The target is ribosome-binding factor A from a Bdellovibrionales bacterium, a protein that helps the small ribosomal subunit mature. The site spans several helices, part of a sheet and the adjoining loops.

Target sequence: MAGPNRRILRVEKELRQLIAGYLTTGLKEPLMGLASVTRVQVSPDLRHGKVFVSIIGDQANRDDDWSLLEEQLPEIQRHVGRQLKMKYTPKVQLILDTSAEYADKIERMLAEVQKTGRSLAVEEDGDED

The starting design is an 83-residue minibinder with two helices: NKEEIEKELKEMLRQLFKKDKQLVKQAIKGRRRILKAAREKGLSEKEARKILKKMRKKYNERFEKIMDGIEEVLEKLLEVRQQ

All structures and binding changes here are computational predictions, not laboratory observations. Each variant makes replacements in the template, the best binder so far.

## Position 77

What does L77H do near the end of the binder's second helix? Predicted affinity decreases sharply. Leucine only grazes target Gln114, and the variant cannot be placed reliably, so the contacts do not explain the loss. Histidine may support the helix less well.

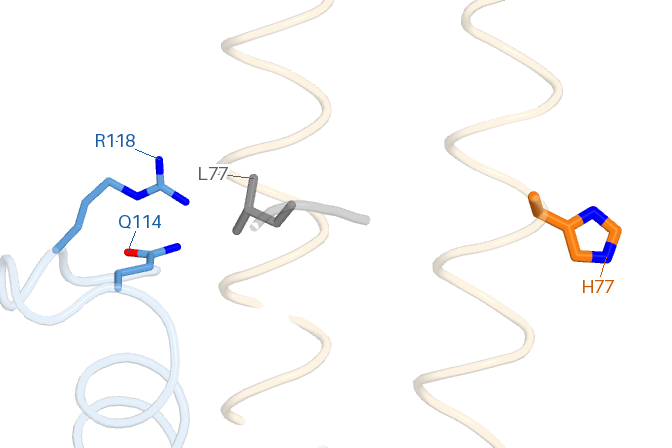
L77H laid onto the template's pose near target Gln114 and Arg118, with the old side chain gray, the new one orange and target residues blue. Dashes in these pictures mark polar contacts in a single prediction; some don't hold up in repeat predictions, and the text doesn't count them.

## Position 32

Does R32K, in the first helix, matter? Predicted affinity stays about level, and the template stands. Both side chains are positive, and neither holds a steady target contact.

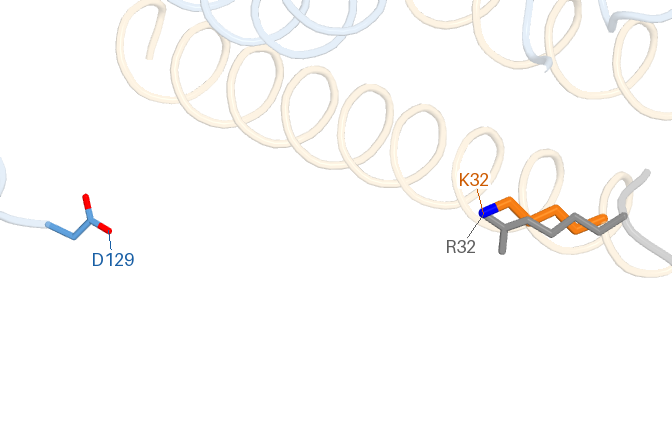
R32K with target Asp129.

## Position 74

What happens when L74K puts a charge in place of leucine? The modelled interaction gets stronger, and this variant becomes the template. Lysine rests against target Met109 as leucine does, while the pose shifts and binder Arg81 leaves target Gln114. Its hydrocarbon stem may preserve the packing while its charged tip reaches water.

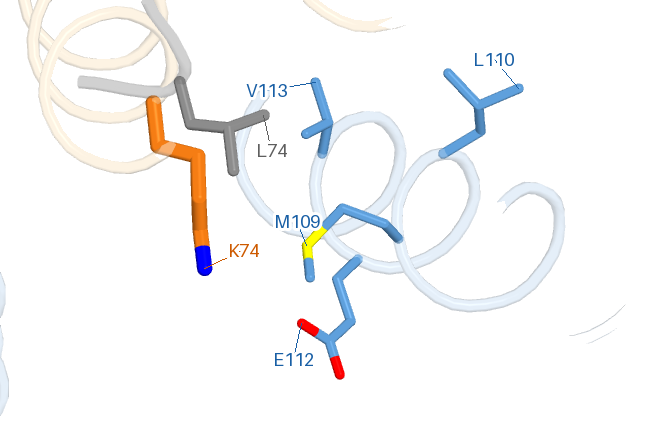
L74K among target Met109, Leu110, Glu112 and Val113.

## Position 56

How does R56H fare in the second helix? Predicted affinity increases, and His56 is carried forward. Arginine lies against target Leu34, whereas histidine meets both Gly33 and Leu34. Binder Asn60 gains a hydrogen bond to target Ser36, though packing on target Ile56 is lost. The compact ring may fit better where the target's loop enters the strand.

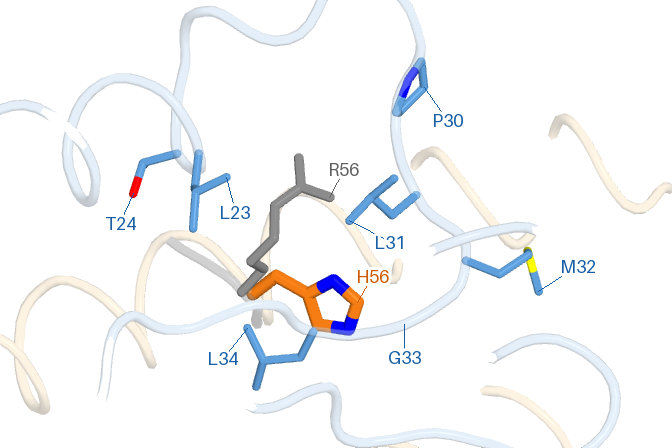
R56H beside target Met32, Gly33 and Leu34.

## Position 14

What comes of the hydrophobic replacement R14V? The modelled interaction is essentially unchanged, so Arg14 stays. Arginine only brushes target Ile106, while valine packs against target Leu110 and Val113. Binder Asp20 and Lys21 also gain polar contacts, without net benefit.

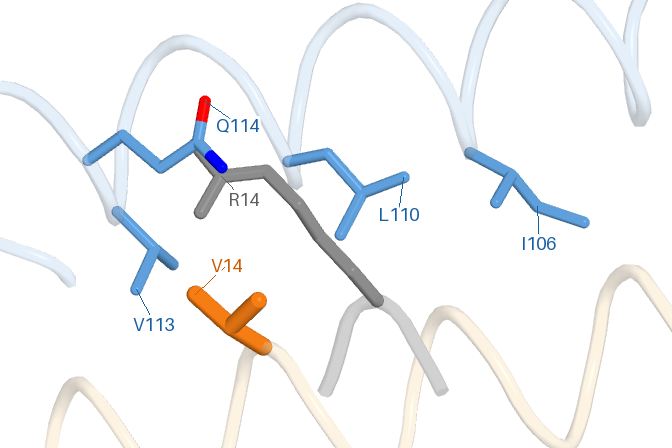
R14V near target Ile106, Leu110 and Val113.

## Position 63

What follows when F63I trades a ring for a branched chain? Predicted affinity decreases, and the template keeps Phe63. Phenylalanine sits against target Ser36, but isoleucine scarcely reaches it or Leu34, and binder Asn60 loses its bond to that serine. A broad ring probably covers this strand better.

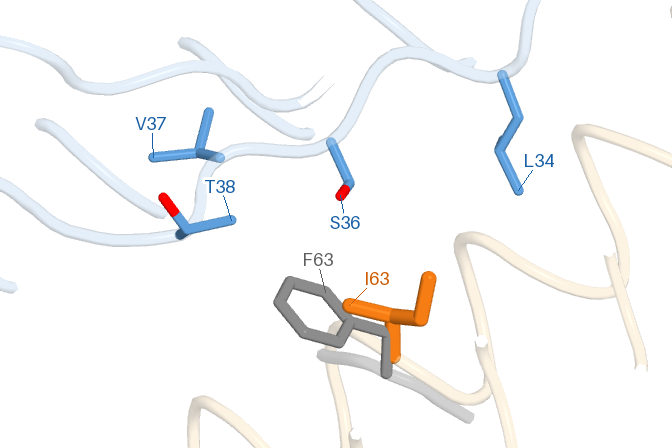
F63I over target Leu34, Ser36, Val37 and Thr38.

## Positions 49 and 71

How do two aromatic replacements, R49W and E71Y, perform together? They leave predicted affinity much the same and are not kept. Trp49 packs against target Pro30 and Met32 but lacks arginine's hydrogen bond to the Pro30 backbone. In a shifted pose, Tyr71 adds contact with target Leu9 and Glu12 but gives up the salt bridge to target Arg16. Added packing may offset the lost polar bonds.

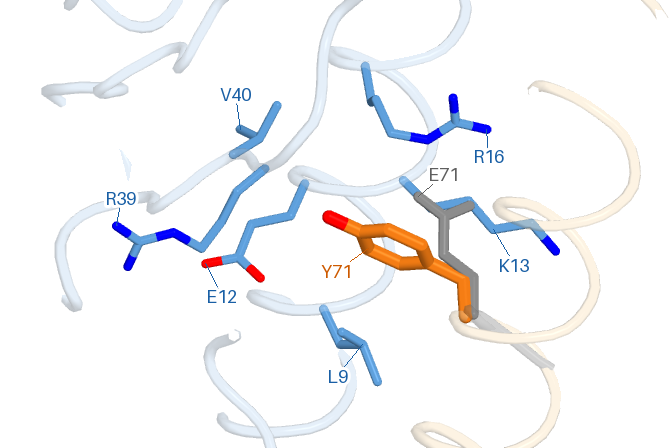
E71Y near target Leu9, Glu12, Lys13 and Arg16, with the old binder laid onto the new pose.

## Position 49

What about R49I alone? The modelled interaction holds steady, and the template is retained. Isoleucine loses the hydrogen bond to target Pro30 but lies against Pro30 and Met32, suggesting that nonpolar contact serves this loop about equally well.

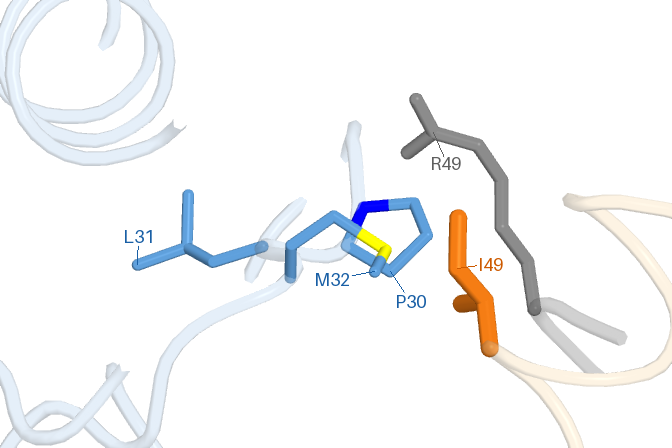
R49I beside target Pro30, Leu31 and Met32.

## Position 28

Does the longer side chain of I28M change anything? Predicted affinity hardly moves, so Ile28 remains. Isoleucine skims target Ile56, while methionine settles onto Ile56 and Gly57. Lost hydrogen bonds from binder Asn60 and Asp68 may cancel that gain.

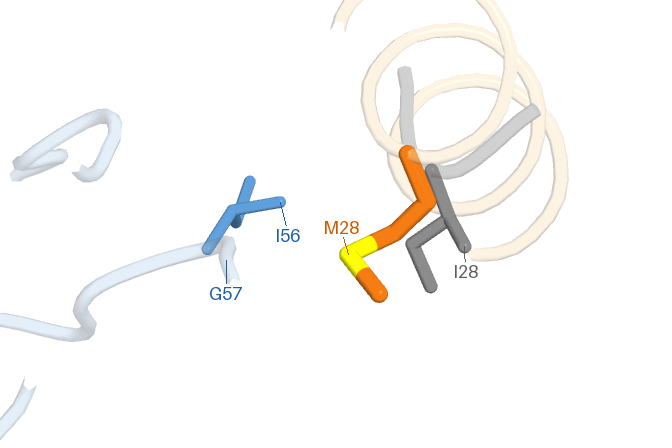
I28M with target Ile56 and Gly57.

## Position 75

What is the effect of removing a charge with E75Q? There is no clear change in predicted affinity, and Glu75 stays. Both side chains make only glancing contact with target Arg6, so the charge appears to matter little in this template.

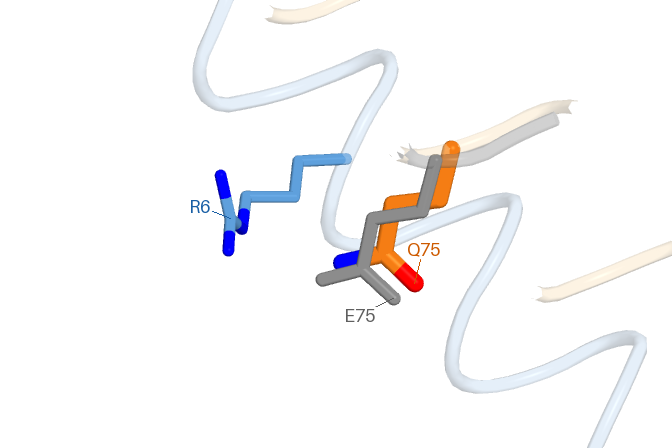
E75Q near target Arg6, with the old binder laid onto the new pose.

## Positions 56 and 78

What if H56G and L78V shrink two side chains at once? The modelled interaction gets weaker, and the pair is dropped. Glycine gives up histidine's packing on target Gly33 and Leu34, and valine barely reaches target Leu9, where leucine rests. Both also tend to favor helices less. Either replacement, or both, could be responsible.

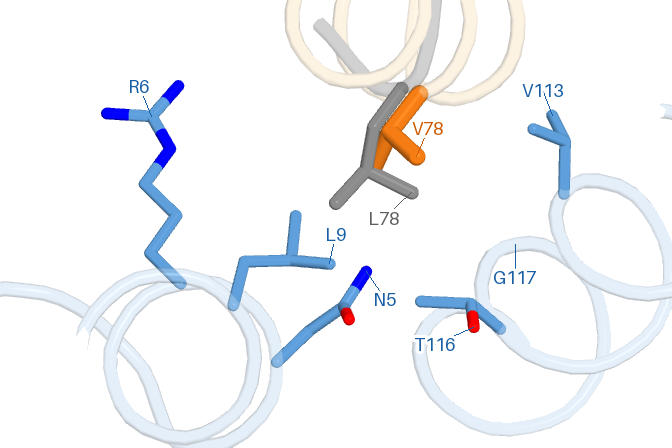
L78V near target Asn5, Arg6, Leu9 and Val113.

## Position 57

How does the shorter, neutral K57N compare? Predicted affinity is about the same, leaving Lys57 in place. Both residues lie against target Thr24, a contact that seems not to need a positive charge.

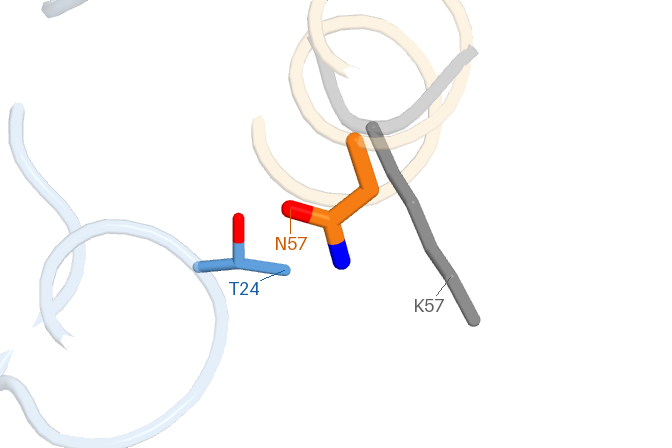
K57N beside target Thr24.

## Position 59

What does Y59N do to the interface? It weakens the modelled interaction, so Tyr59 is kept. Tyrosine leans on target Leu34, which asparagine hardly touches, and binder Asn60 and Phe63 both lose target Ser36. The ring plausibly covers the leucine and steadies this stretch of helix against the strand.

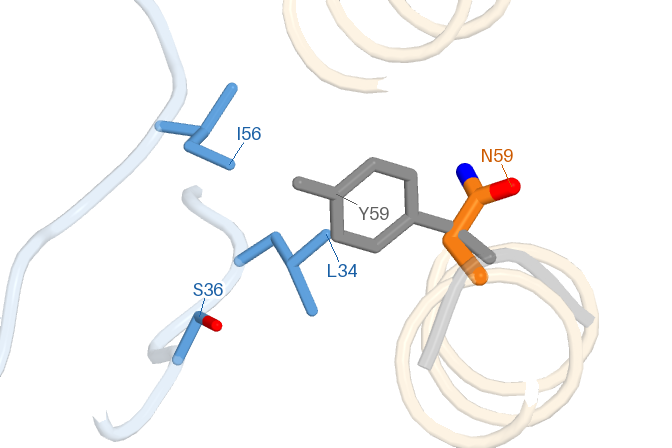
Y59N with target Leu34, Ser36 and Ile56.

## Position 64

What results when E64N swaps an acid for a shorter amide? Predicted affinity increases, making this the new template. Glutamate forms a salt bridge with target Arg16 and touches Ala20, whereas asparagine hydrogen bonds to target Thr24. Binder His56 also gains a bond to the target Gly33 backbone, and binder Lys53 and Lys57 add packing. The helix may seat better, while binder Asp68 and Glu71 remain available to pair with the arginine.

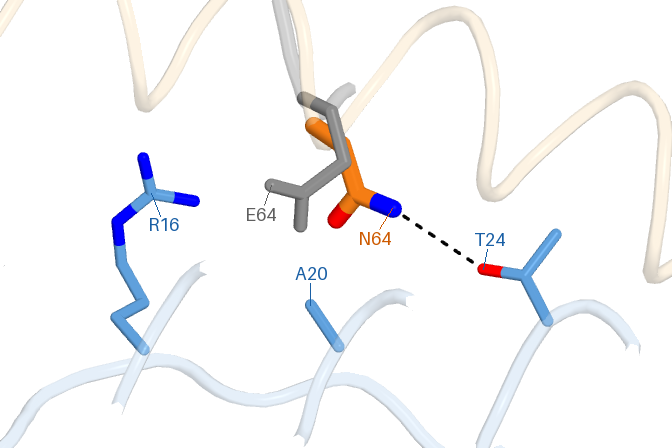
E64N among target Arg16, Ala20 and Thr24.

## Positions 14 and 77

How does the binder respond to R14T with L77P? The modelled interaction gets weaker, and neither is adopted. In this template Arg14 has a backbone hydrogen bond with target Tyr102, and Leu77 packs against target Val113. Both contacts vanish, as do polar bonds from binder Glu79 and Arg81. Proline probably disturbs the helix end, though its effect cannot be separated from threonine's.

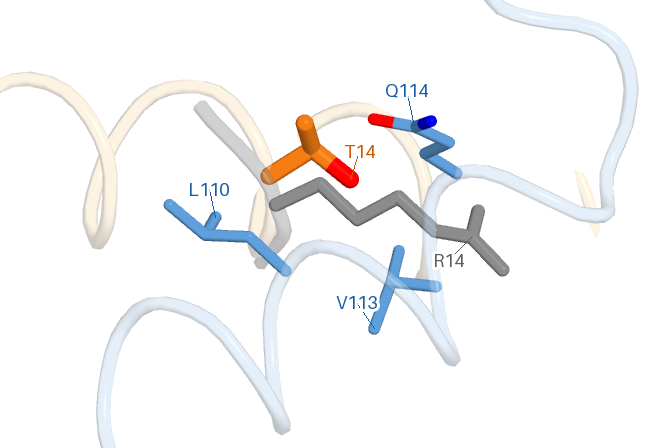
R14T near target Leu110, Val113 and Gln114, with the old binder laid onto the new pose.

## Positions 49 and 71 again

Do R49K and E71D, which preserve both charges, make a difference? Predicted affinity increases, and both enter the template. Lys49 loses the hydrogen bond to target Pro30 but lies along Pro30, Leu31 and Met32. Asp71 stops packing against target Arg16 yet keeps the salt bridge to it and the contact with target Lys13. Binder Leu78 also gains target Asn5 and Arg6. Smaller side chains may allow a closer fit, but the credit belongs to the pair.

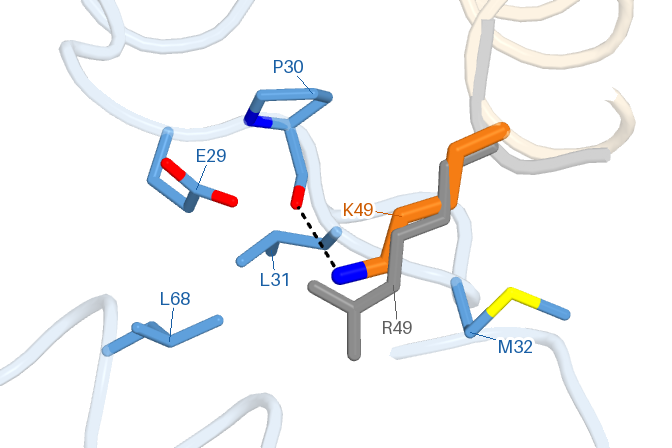
R49K along target Pro30, Leu31 and Met32.

## Positions 49 and 75

What happens when K49I and E75I turn two charged residues nonpolar? The modelled interaction remains comparable, and the template is unchanged. Ile49 keeps target Pro30 and Met32 but loses Leu31. Ile75 exchanges a salt bridge to target Lys13 for packing on target Leu9 and Arg10. Binder Glu72 takes over that bridge, which may compensate.

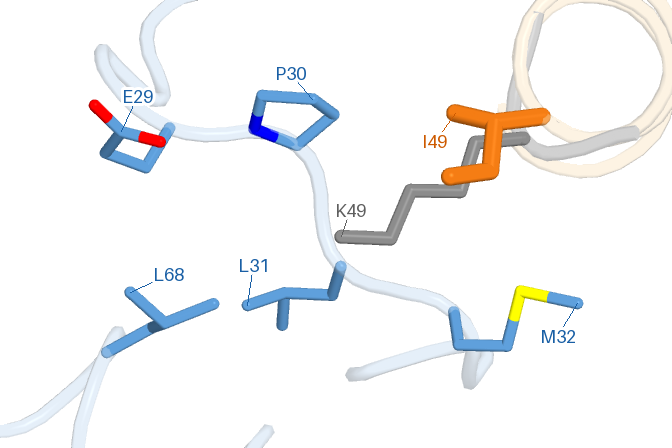
K49I beside target Pro30, Leu31 and Met32.

## Position 17

What does removing a whole side chain with F17G do? Predicted affinity shows little change, and Phe17 stays. The ring packs against target Lys105, Ile106 and Met109, while glycine has no lasting contact, and binder Lys21 and Lys74 lose packing too. The contacts do not explain this tolerance.

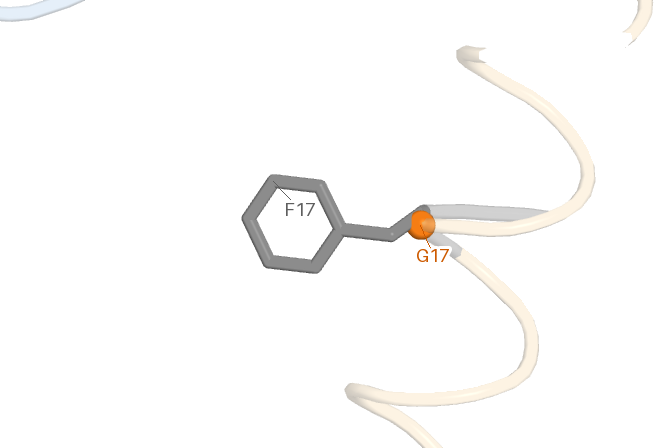
F17G with the old binder laid onto the new pose and no target residue close enough to draw.

## The resulting design

The best design carries R49K, R56H, E64N, E71D and L74K, all in the second helix. Its modelled interaction is far stronger than the starting design's, and its interface is predicted with confidence.

Final sequence: NKEEIEKELKEMLRQLFKKDKQLVKQAIKGRRRILKAAREKGLSEKEAKKILKKMHKKYNERFNKIMDGIDEVKEKLLEVRQQ

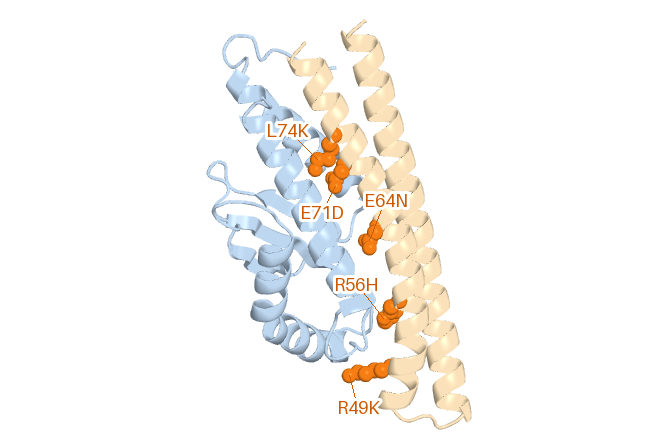
The final complex, with the target pale blue, the binder pale orange and side chains that differ from the start as orange spheres.

## What this target wants

The predictions favor an interface carried mainly by the binder's second helix. At its center they favor rings: His56 against target Gly33 and Leu34, Tyr59 on that same leucine, and Phe63 across target Ser36 to Thr38. Neutral amides supply hydrogen bonds alongside, from Asn60 to target Ala35 and Ser36, and from Asn64 to target Thr24.

Further along, the favored design sets acidic Asp68, Asp71 and Glu75 opposite target Arg16 and Lys13, with Lys74 preferred over leucine beside target Met109. Binder position 49 accepts varied side chains that cover the target loop from Pro30 to Met32, with lysine doing best when paired with Asp71.

The predictions argue against Y59N, F63I, histidine at binder position 77, shrinking positions 56 and 78 together, and combining Pro77 with Thr14. Extra packing from the first helix brings no clear predicted gain, so added contacts alone are a poor guide to a better design.